# A nanobody against a Flavobacteriaceae dTTP/UTP pyrophosphatase

A surface that mixes charged side chains, nonpolar patches and exposed strand backbone poses a chemical problem: a binder must cover it while replacing the hydrogen bonds it makes with water. The site examined here, on a dTTP/UTP pyrophosphatase from Flavobacteriaceae, is such a surface. All structures and binding effects described are predicted by computation rather than measured.

Target sequence: MHHKEFEHFDVVLASGSPRRQELLRAMGIPHRVEVRTIEENYPSELKGHEITDFLAHKKAEAFDALQSNQIVITSDTIVWFEGRPVEKPRDRNHALAMLESLSGTMHEVFTSVCFKTRNETKIVHDCTKVWIEQQSSQELEYYVDHFHPMDKAGSYGIQDFFGYIAVSRIEGCYYNVMGLPTRLVYQNLVSLVKGPAKE

Starting nanobody: QVQLQESGGGLVQAGGSLRLSCAASGSISSSTQMGWYRQAPGKEREQVAGIISGIVTLYADSVKGRFTISRDNDTVYLQMNSLKPEDTAVYYCAADAQGGYVGGPNSYYWGQGTQVTVSS

This is the structural model for those sequences.
Amino acid sequence: MHHKEFEHFDVVLASGSPRRQELLRAMGIPHRVEVRTIEENYPSELKGHEITDFLAHKKAEAFDALQSNQIVITSDTIVWFEGRPVEKPRDRNHALAMLESLSGTMHEVFTSVCFKTRNETKIVHDCTKVWIEQQSSQELEYYVDHFHPMDKAGSYGIQDFFGYIAVSRIEGCYYNVMGLPTRLVYQNLVSLVKGPAKE
Amino acid sequence: QVQLQESGGGLVQAGGSLRLSCAASGSISSSTQMGWYRQAPGKEREQVAGIISGIVTLYADSVKGRFTISRDNDTVYLQMNSLKPEDTAVYYCAADAQGGYVGGPNSYYWGQGTQVTVSS
Repeated sequence: MHHKEFEHFDVVLASGSPRRQELLRAMGIPHRVEVRTIEENYPSELKGHEITDFLAHKKAEAFDALQSNQIVITSDTIVWFEGRPVEKPRDRNHALAMLESLSGTMHEVFTSVCFKTRNETKIVHDCTKVWIEQQSSQELEYYVDHFHPMDKAGSYGIQDFFGYIAVSRIEGCYYNVMGLPTRLVYQNLVSLVKGPAKE
Repeated sequence: QVQLQESGGGLVQAGGSLRLSCAASGSISSSTQMGWYRQAPGKEREQVAGIISGIVTLYADSVKGRFTISRDNDTVYLQMNSLKPEDTAVYYCAADAQGGYVGGPNSYYWGQGTQVTVSS
């Protein structure tokens, strides 16, 4: 609608994340969802955005033989705390332990986005700092038991109850914490569909 | 502002090797994607290889296993082995000067290009 050039493109969001799907839809970008499973291992020496850059690229490598009008978008998000990634919890006790460690302190969220076309692959990333006010064990148990944040790195969503009552400050893009740095994605997609002026 | 200078192009017989270099003047973040593109007459410019943080490497399918990209500070290299006539093109160095979470999609700096010609 806003940028009519999108009508001529097949934009593929390669993410099963409902949050990323909703964000791209809300941005008014016509697209379809197609996920291809990969092993999400990475070299142990990688740190911070290097991890998300690597994994976003690995996900994009699952797509080959692209048509000239295809743009594949892959993404990866981590919570980075004390020099290590905080991943999705395995179970309730692990979720509580993660939230206890993040409580009363600051952590970083890195999201990398890979744009793959027939002619190139480009990777960008964003970093947002998030401060969590100290939480009681009862508050954390209530959150985990009623909001089921098991599908989220760090065992919380900034957009839900935990964000309402526990997040005191952010520095950076809010939507990056949800898993998609929407300003960067929008600008890069617009550039791709408009192309270089007068090839 | 960043300026890129390519070197190392030339004429080589099929099966031969060349090593391209690209020196950047100005400050480029280690997290910024740099790489090589090529354009043959009458064809679109295409990415050959890219490198981020010296660790994540990207290759076009047509050059995988034959070409190797590497980076040493603000200099990026492309080692081209087992060259084929189809590799004949002008090769351009590129850098995304905005790096990370900042910048617009038109932030690439380009070199002037170096000719690679592979004879049969």

Numbering is sequential along each chain and follows no antibody convention. The site comprises a target strand (E120 to H125) and helices bearing H49 to H57 and L184 to L192. Each variant is made from the running best, initially the starting nanobody, and compared with it.

## CDR1, CDR2 and the helix bearing H49

The first variant combines S53G and V56W in CDR2. Binder S53 grazes target H49, while V56 rests against target F54 and H57. The pair likely makes a far poorer binder than the running best. No reliable binding pose emerges. Tryptophan may be too bulky, or glycine may loosen the loop, but their effects cannot be separated.

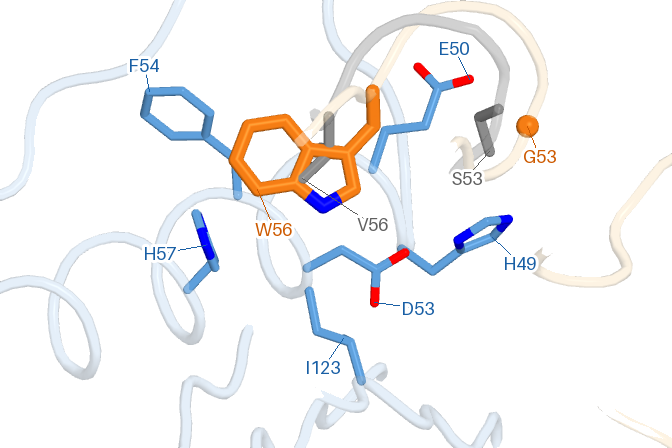
S53G and V56W near target H49, D53, F54 and H57, with old side chains in gray, new ones in orange and target residues in blue. Throughout, dashed lines are the polar contacts of just the one model drawn; only those that persist from model to model count as bonds in the text.

L58E replaces a CDR2 leucine that lies against target H57 and T121. Due to this mutation, the predicted interaction is undermined. Glutamate keeps the T121 contact and hydrogen-bonds to H57, but sits close to target E61. Charge repulsion probably outweighs the new bond.

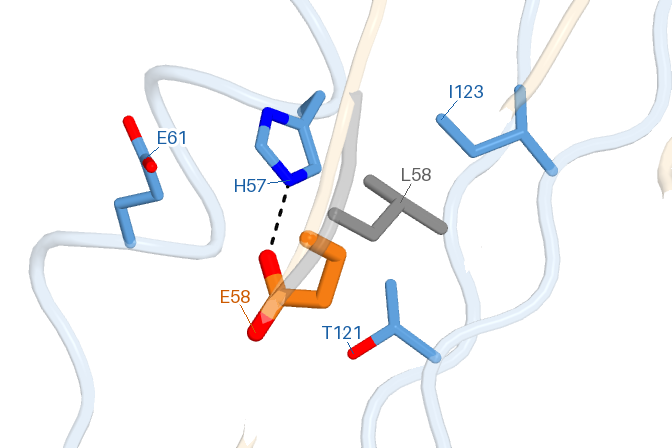
L58E with target H57, E61, T121 and I123.

The next variant pairs S31T in CDR1 with I55V in CDR2. Binder S31 only brushes target H49 and H125, and I55 contacts target L46 and E50. Together, the mutations are predicted to make the nanobody bind better. T31 settles against both histidines, and V55 retains both of isoleucine's partners. Binder Q33 also gains contact with target K122, and binder V56 with target D53. Threonine's extra methyl group may improve the fit, although neither mutation is tested alone. Both are carried forward.

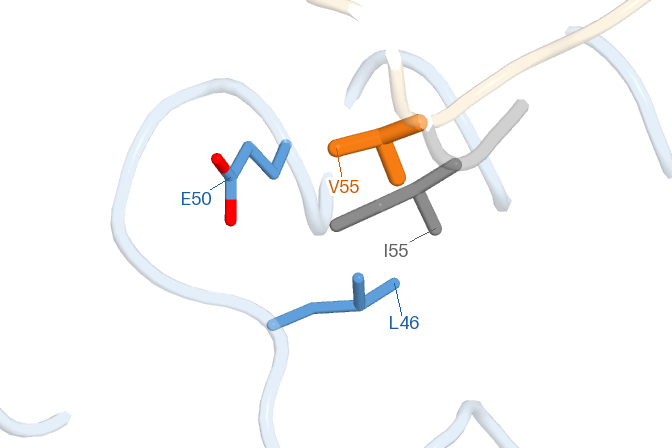
I55V with target L46 and E50.

## CDR3 between the strand and the helix bearing S191

S107Y enlarges a CDR3 residue that has only marginal contact with target K122 and S191. This variant is expected to engage the target more strongly than the running best, and replaces it. Tyrosine lies against target E120, K122, N188, S191 and L192, and its backbone hydrogen-bonds to K122. Binder T31 meanwhile trades its packing against target H125 for a hydrogen bond. The gain could arise from the ring, the backbone bond or both.

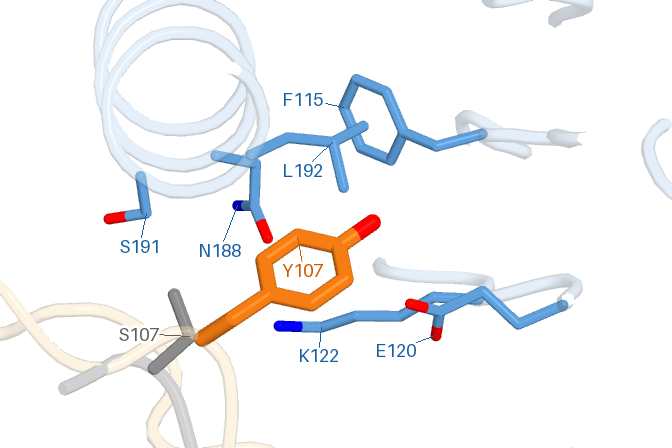
S107Y with target E120, K122, N188, S191 and L192.

Y107G removes the side chain that contacts those five target residues. Prediction places this variant about level with the running best, so tyrosine stays. The ring's contacts disappear, but glycine preserves the backbone hydrogen bond to target K122. That bond, absent with the original serine, may therefore matter more than the ring.

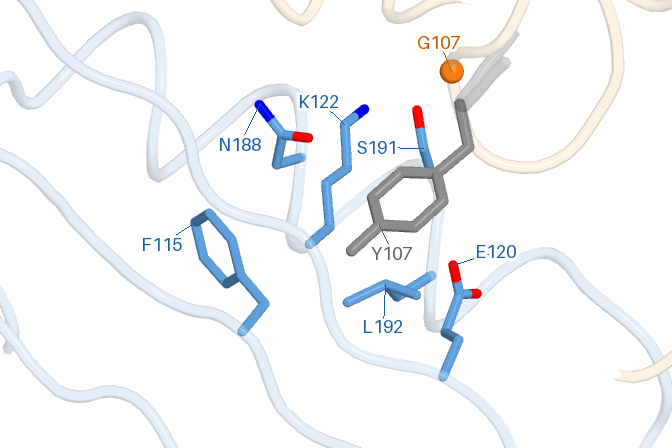
Y107G with target E120, K122, N188, S191 and L192.

## The CDR2 and CDR3 sides of the strand

S53N alters a CDR2 serine that, in the running best, hydrogen-bonds to target H49. The result is likely a far poorer binder. Asparagine only skims target H49, E50 and D53, and the nanobody shifts. Binder T31 loses its hold on target H49 and H125, and binder Q33 loses contact with target K122. The larger amide apparently cannot reproduce the geometry of serine's short hydroxyl group.

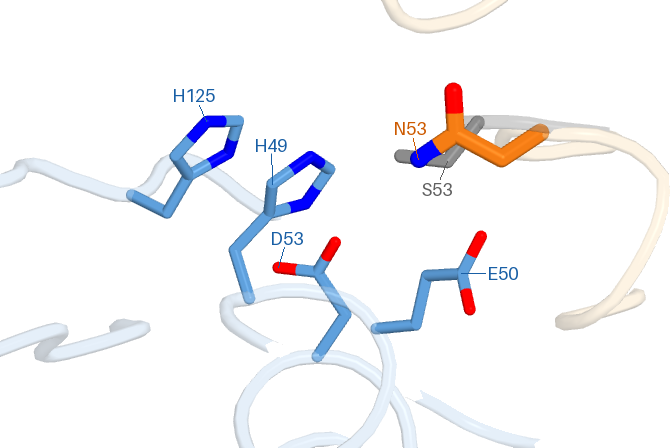
S53N with target H49, E50, D53 and H125.

Y107P replaces the CDR3 tyrosine that spans target E120 to L192 and bonds to K122 through its backbone. The mutation weakens the modelled interaction. Proline retains only faint contact with target S191, and the backbone bond is lost. Since glycine is tolerated, the likely cause is proline's constrained backbone, which also lacks an amide hydrogen, rather than the missing aromatic ring.

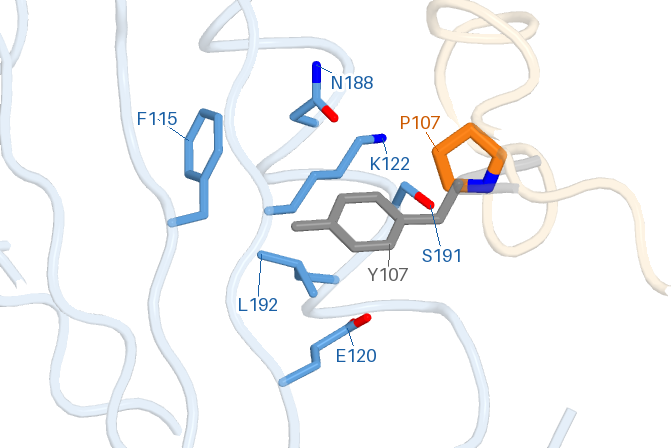
Y107P with target E120, K122, N188, S191 and L192.

## CDR2 and its neighbours around target D53 and H57

I52K introduces a positive charge where the binder's isoleucine touches target D53 and I123. The mutation is predicted to improve binding and is carried forward. Lysine keeps both contacts, reaches target V124, forms a salt bridge with D53 and hydrogen-bonds to target H125, which loses its bond to binder T31. Lysine probably suits the position because its hydrocarbon stem covers nonpolar surface while its amine meets polar partners.

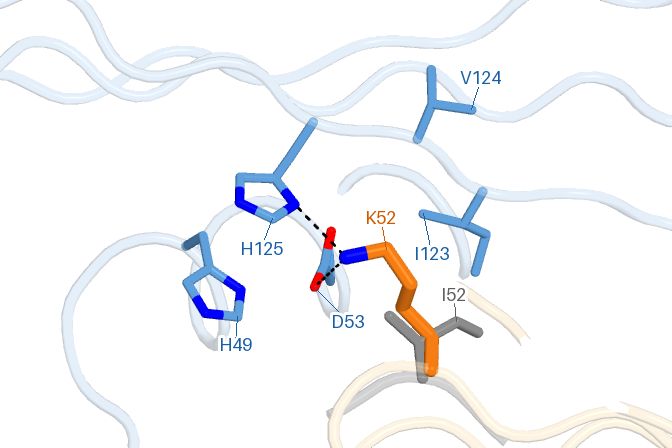
I52K with target D53, I123, V124 and H125.

K52L and L58F are then combined. Binder K52 links target D53 to I123, V124 and H125, while L58 contacts target H57 and T121. The variant is expected to engage the target far less strongly than the running best. L52 touches only I123, whereas F58 keeps leucine's partners and adds I123. Loss of lysine's polar bonds is a plausible cause, but phenylalanine may contribute.

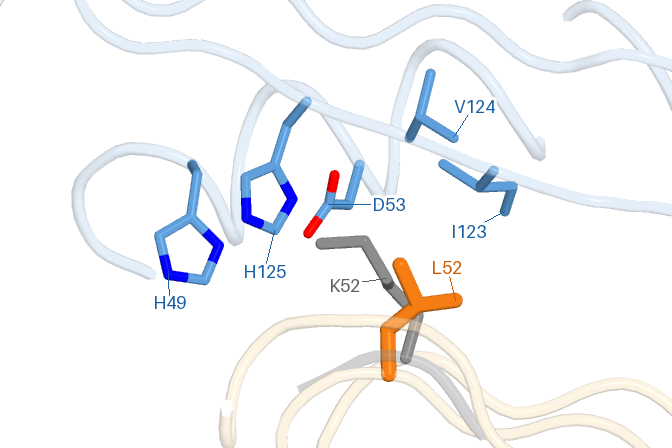
K52L with target D53, I123, V124 and H125.

V56L lengthens a binder side chain that now sits against target D53, H57 and I123. Prediction puts it roughly on par with the running best, and valine is retained. Leucine touches the same three residues. Elsewhere, binder E44 gains a salt bridge with target R118, and binder V55 loses contact with target L46. Either aliphatic residue seems adequate at position 56.

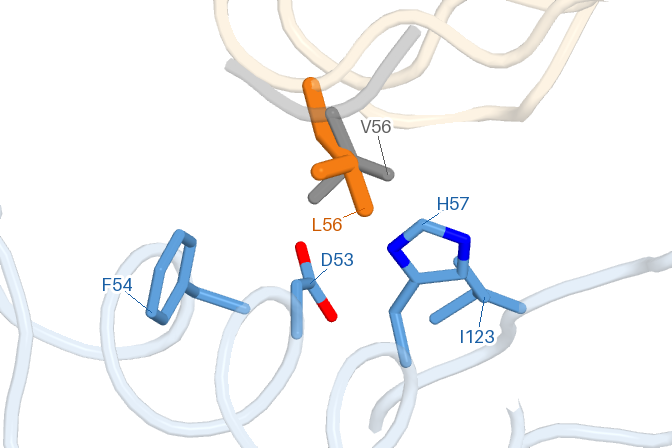
V56L with target D53, F54, H57 and I123.

## CDR2 and CDR3 along the strand from E120 to H125

K52Y with Y108F changes the binder lysine paired with target D53 and a CDR3 tyrosine that hydrogen-bonds to target E120 and leans on K122. This is likely a poorer binder than the running best. Y52 contacts the same residues as lysine and hydrogen-bonds to target H125, but cannot form the salt bridge. F108 has no stable contact, and the pose shifts. New CDR3 hydrogen bonds to target N188 and S191 apparently do not compensate, and either mutation could be responsible.

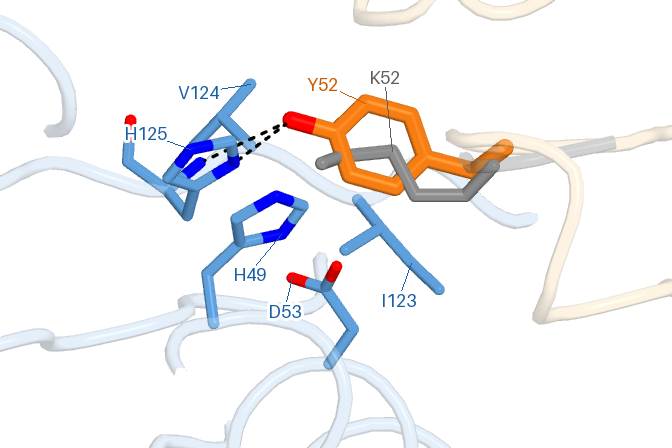
K52Y with target D53, I123, V124 and H125.

L58Y and Y108H replace the binder leucine beside target H57 and T121 and the tyrosine bonded to target E120. Due to this pair, the computed interaction is weakened. Y58 adds contact with target I123, but H108 makes no lasting contact. The nanobody moves, and binder Q33 loses its hydrogen bond to the backbone of target T121. Both variants lacking Y108 shift, which suggests an anchoring role, although each carries a second mutation.

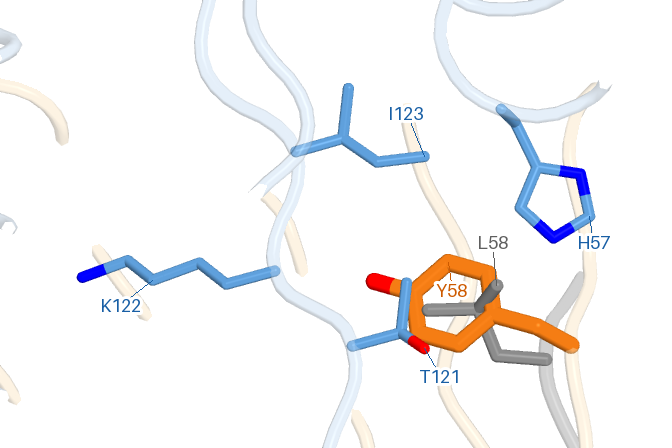
L58Y with target H57, T121, K122 and I123.

K52L with D96N neutralizes two binder residues: K52, salt-bridged to target D53, and D96 in CDR3, salt-bridged to target K122. The variant is predicted to bind worse. L52 still touches D53 and I123, and N96 still touches K122, but both bridges are gone. Lost charge pairing is the likely explanation, though the cost cannot be divided between the two positions.

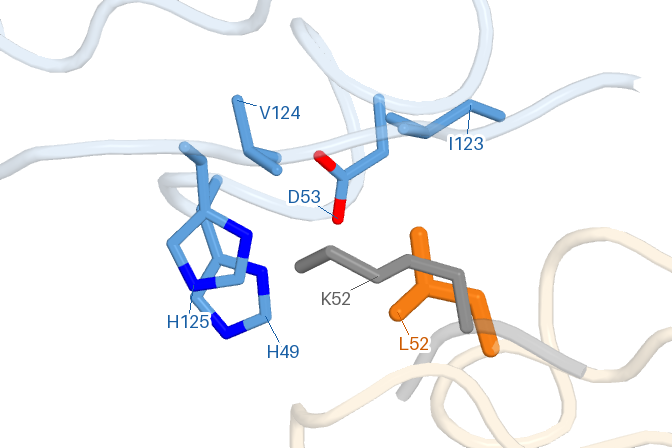
K52L with target D53, I123, V124 and H125.

K52E reverses the charge of the binder residue facing target D53, I123, V124 and H125. This variant is expected to engage the target far more weakly than the running best. Glutamate still hydrogen-bonds to H125, but loses lysine's packing and places a negative charge beside D53. As a single mutation, it supports the inference that charge complementarity matters here.

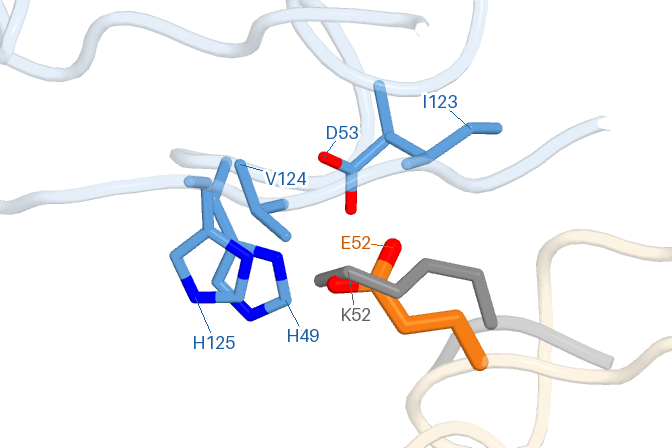
K52E with target D53, I123, V124 and H125.

## CDR3 beside target S191

P105A replaces a binder proline resting against target S191. Its predicted binding is about level with the running best, so proline remains. Alanine makes only glancing contact with S191, suggesting that this packing contributes little.

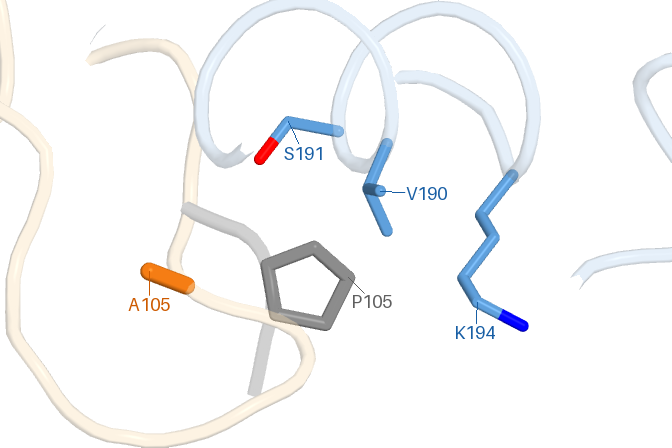
P105A with target V190, S191 and K194.

## What the target favors

The best design overall carries S31T, I52K, I55V and S107Y. It is predicted to bind far better than the starting nanobody, with a confidently modelled interface.

Final sequence: QVQLQESGGGLVQAGGSLRLSCAASGSISSTTQMGWYRQAPGKEREQVAGIKSGVVTLYADSVKGRFTISRDNDTVYLQMNSLKPEDTAVYYCAADAQGGYVGGPNYYYWGQGTQVTVSS

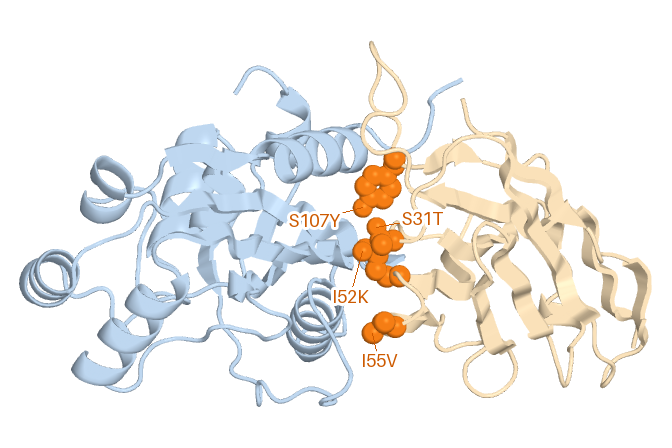
The final complex, with the target in pale blue, the binder in pale orange and side chains that differ from the start as orange spheres.

The predictions favor a binder that follows the target strand and complements the charges around it. Binder Q33 and Q47 hydrogen-bond to the strand's backbone, and binder Y37 to target E120, although none of these is varied. The clearest preferences are lysine at binder position 52, opposite target D53, and serine at binder position 53, beside target H49. Position 107 appears to need a backbone able to bond to target K122, with tyrosine and glycine performing similarly.

Evidence from paired mutations also supports T31 and V55 together, and keeping D96 opposite target K122 and Y108 beside target E120. Aliphatic side chains suit the surface around target H57: valine or leucine at binder position 56, and leucine at 58.

The predictions argue against acidic residues at binder positions 52 and 58, asparagine at 53 and proline at 107. Aromatic residues at 52, 56 and 58 appear only in double mutants predicted to bind worse, so they warrant caution, though their individual effects are unknown.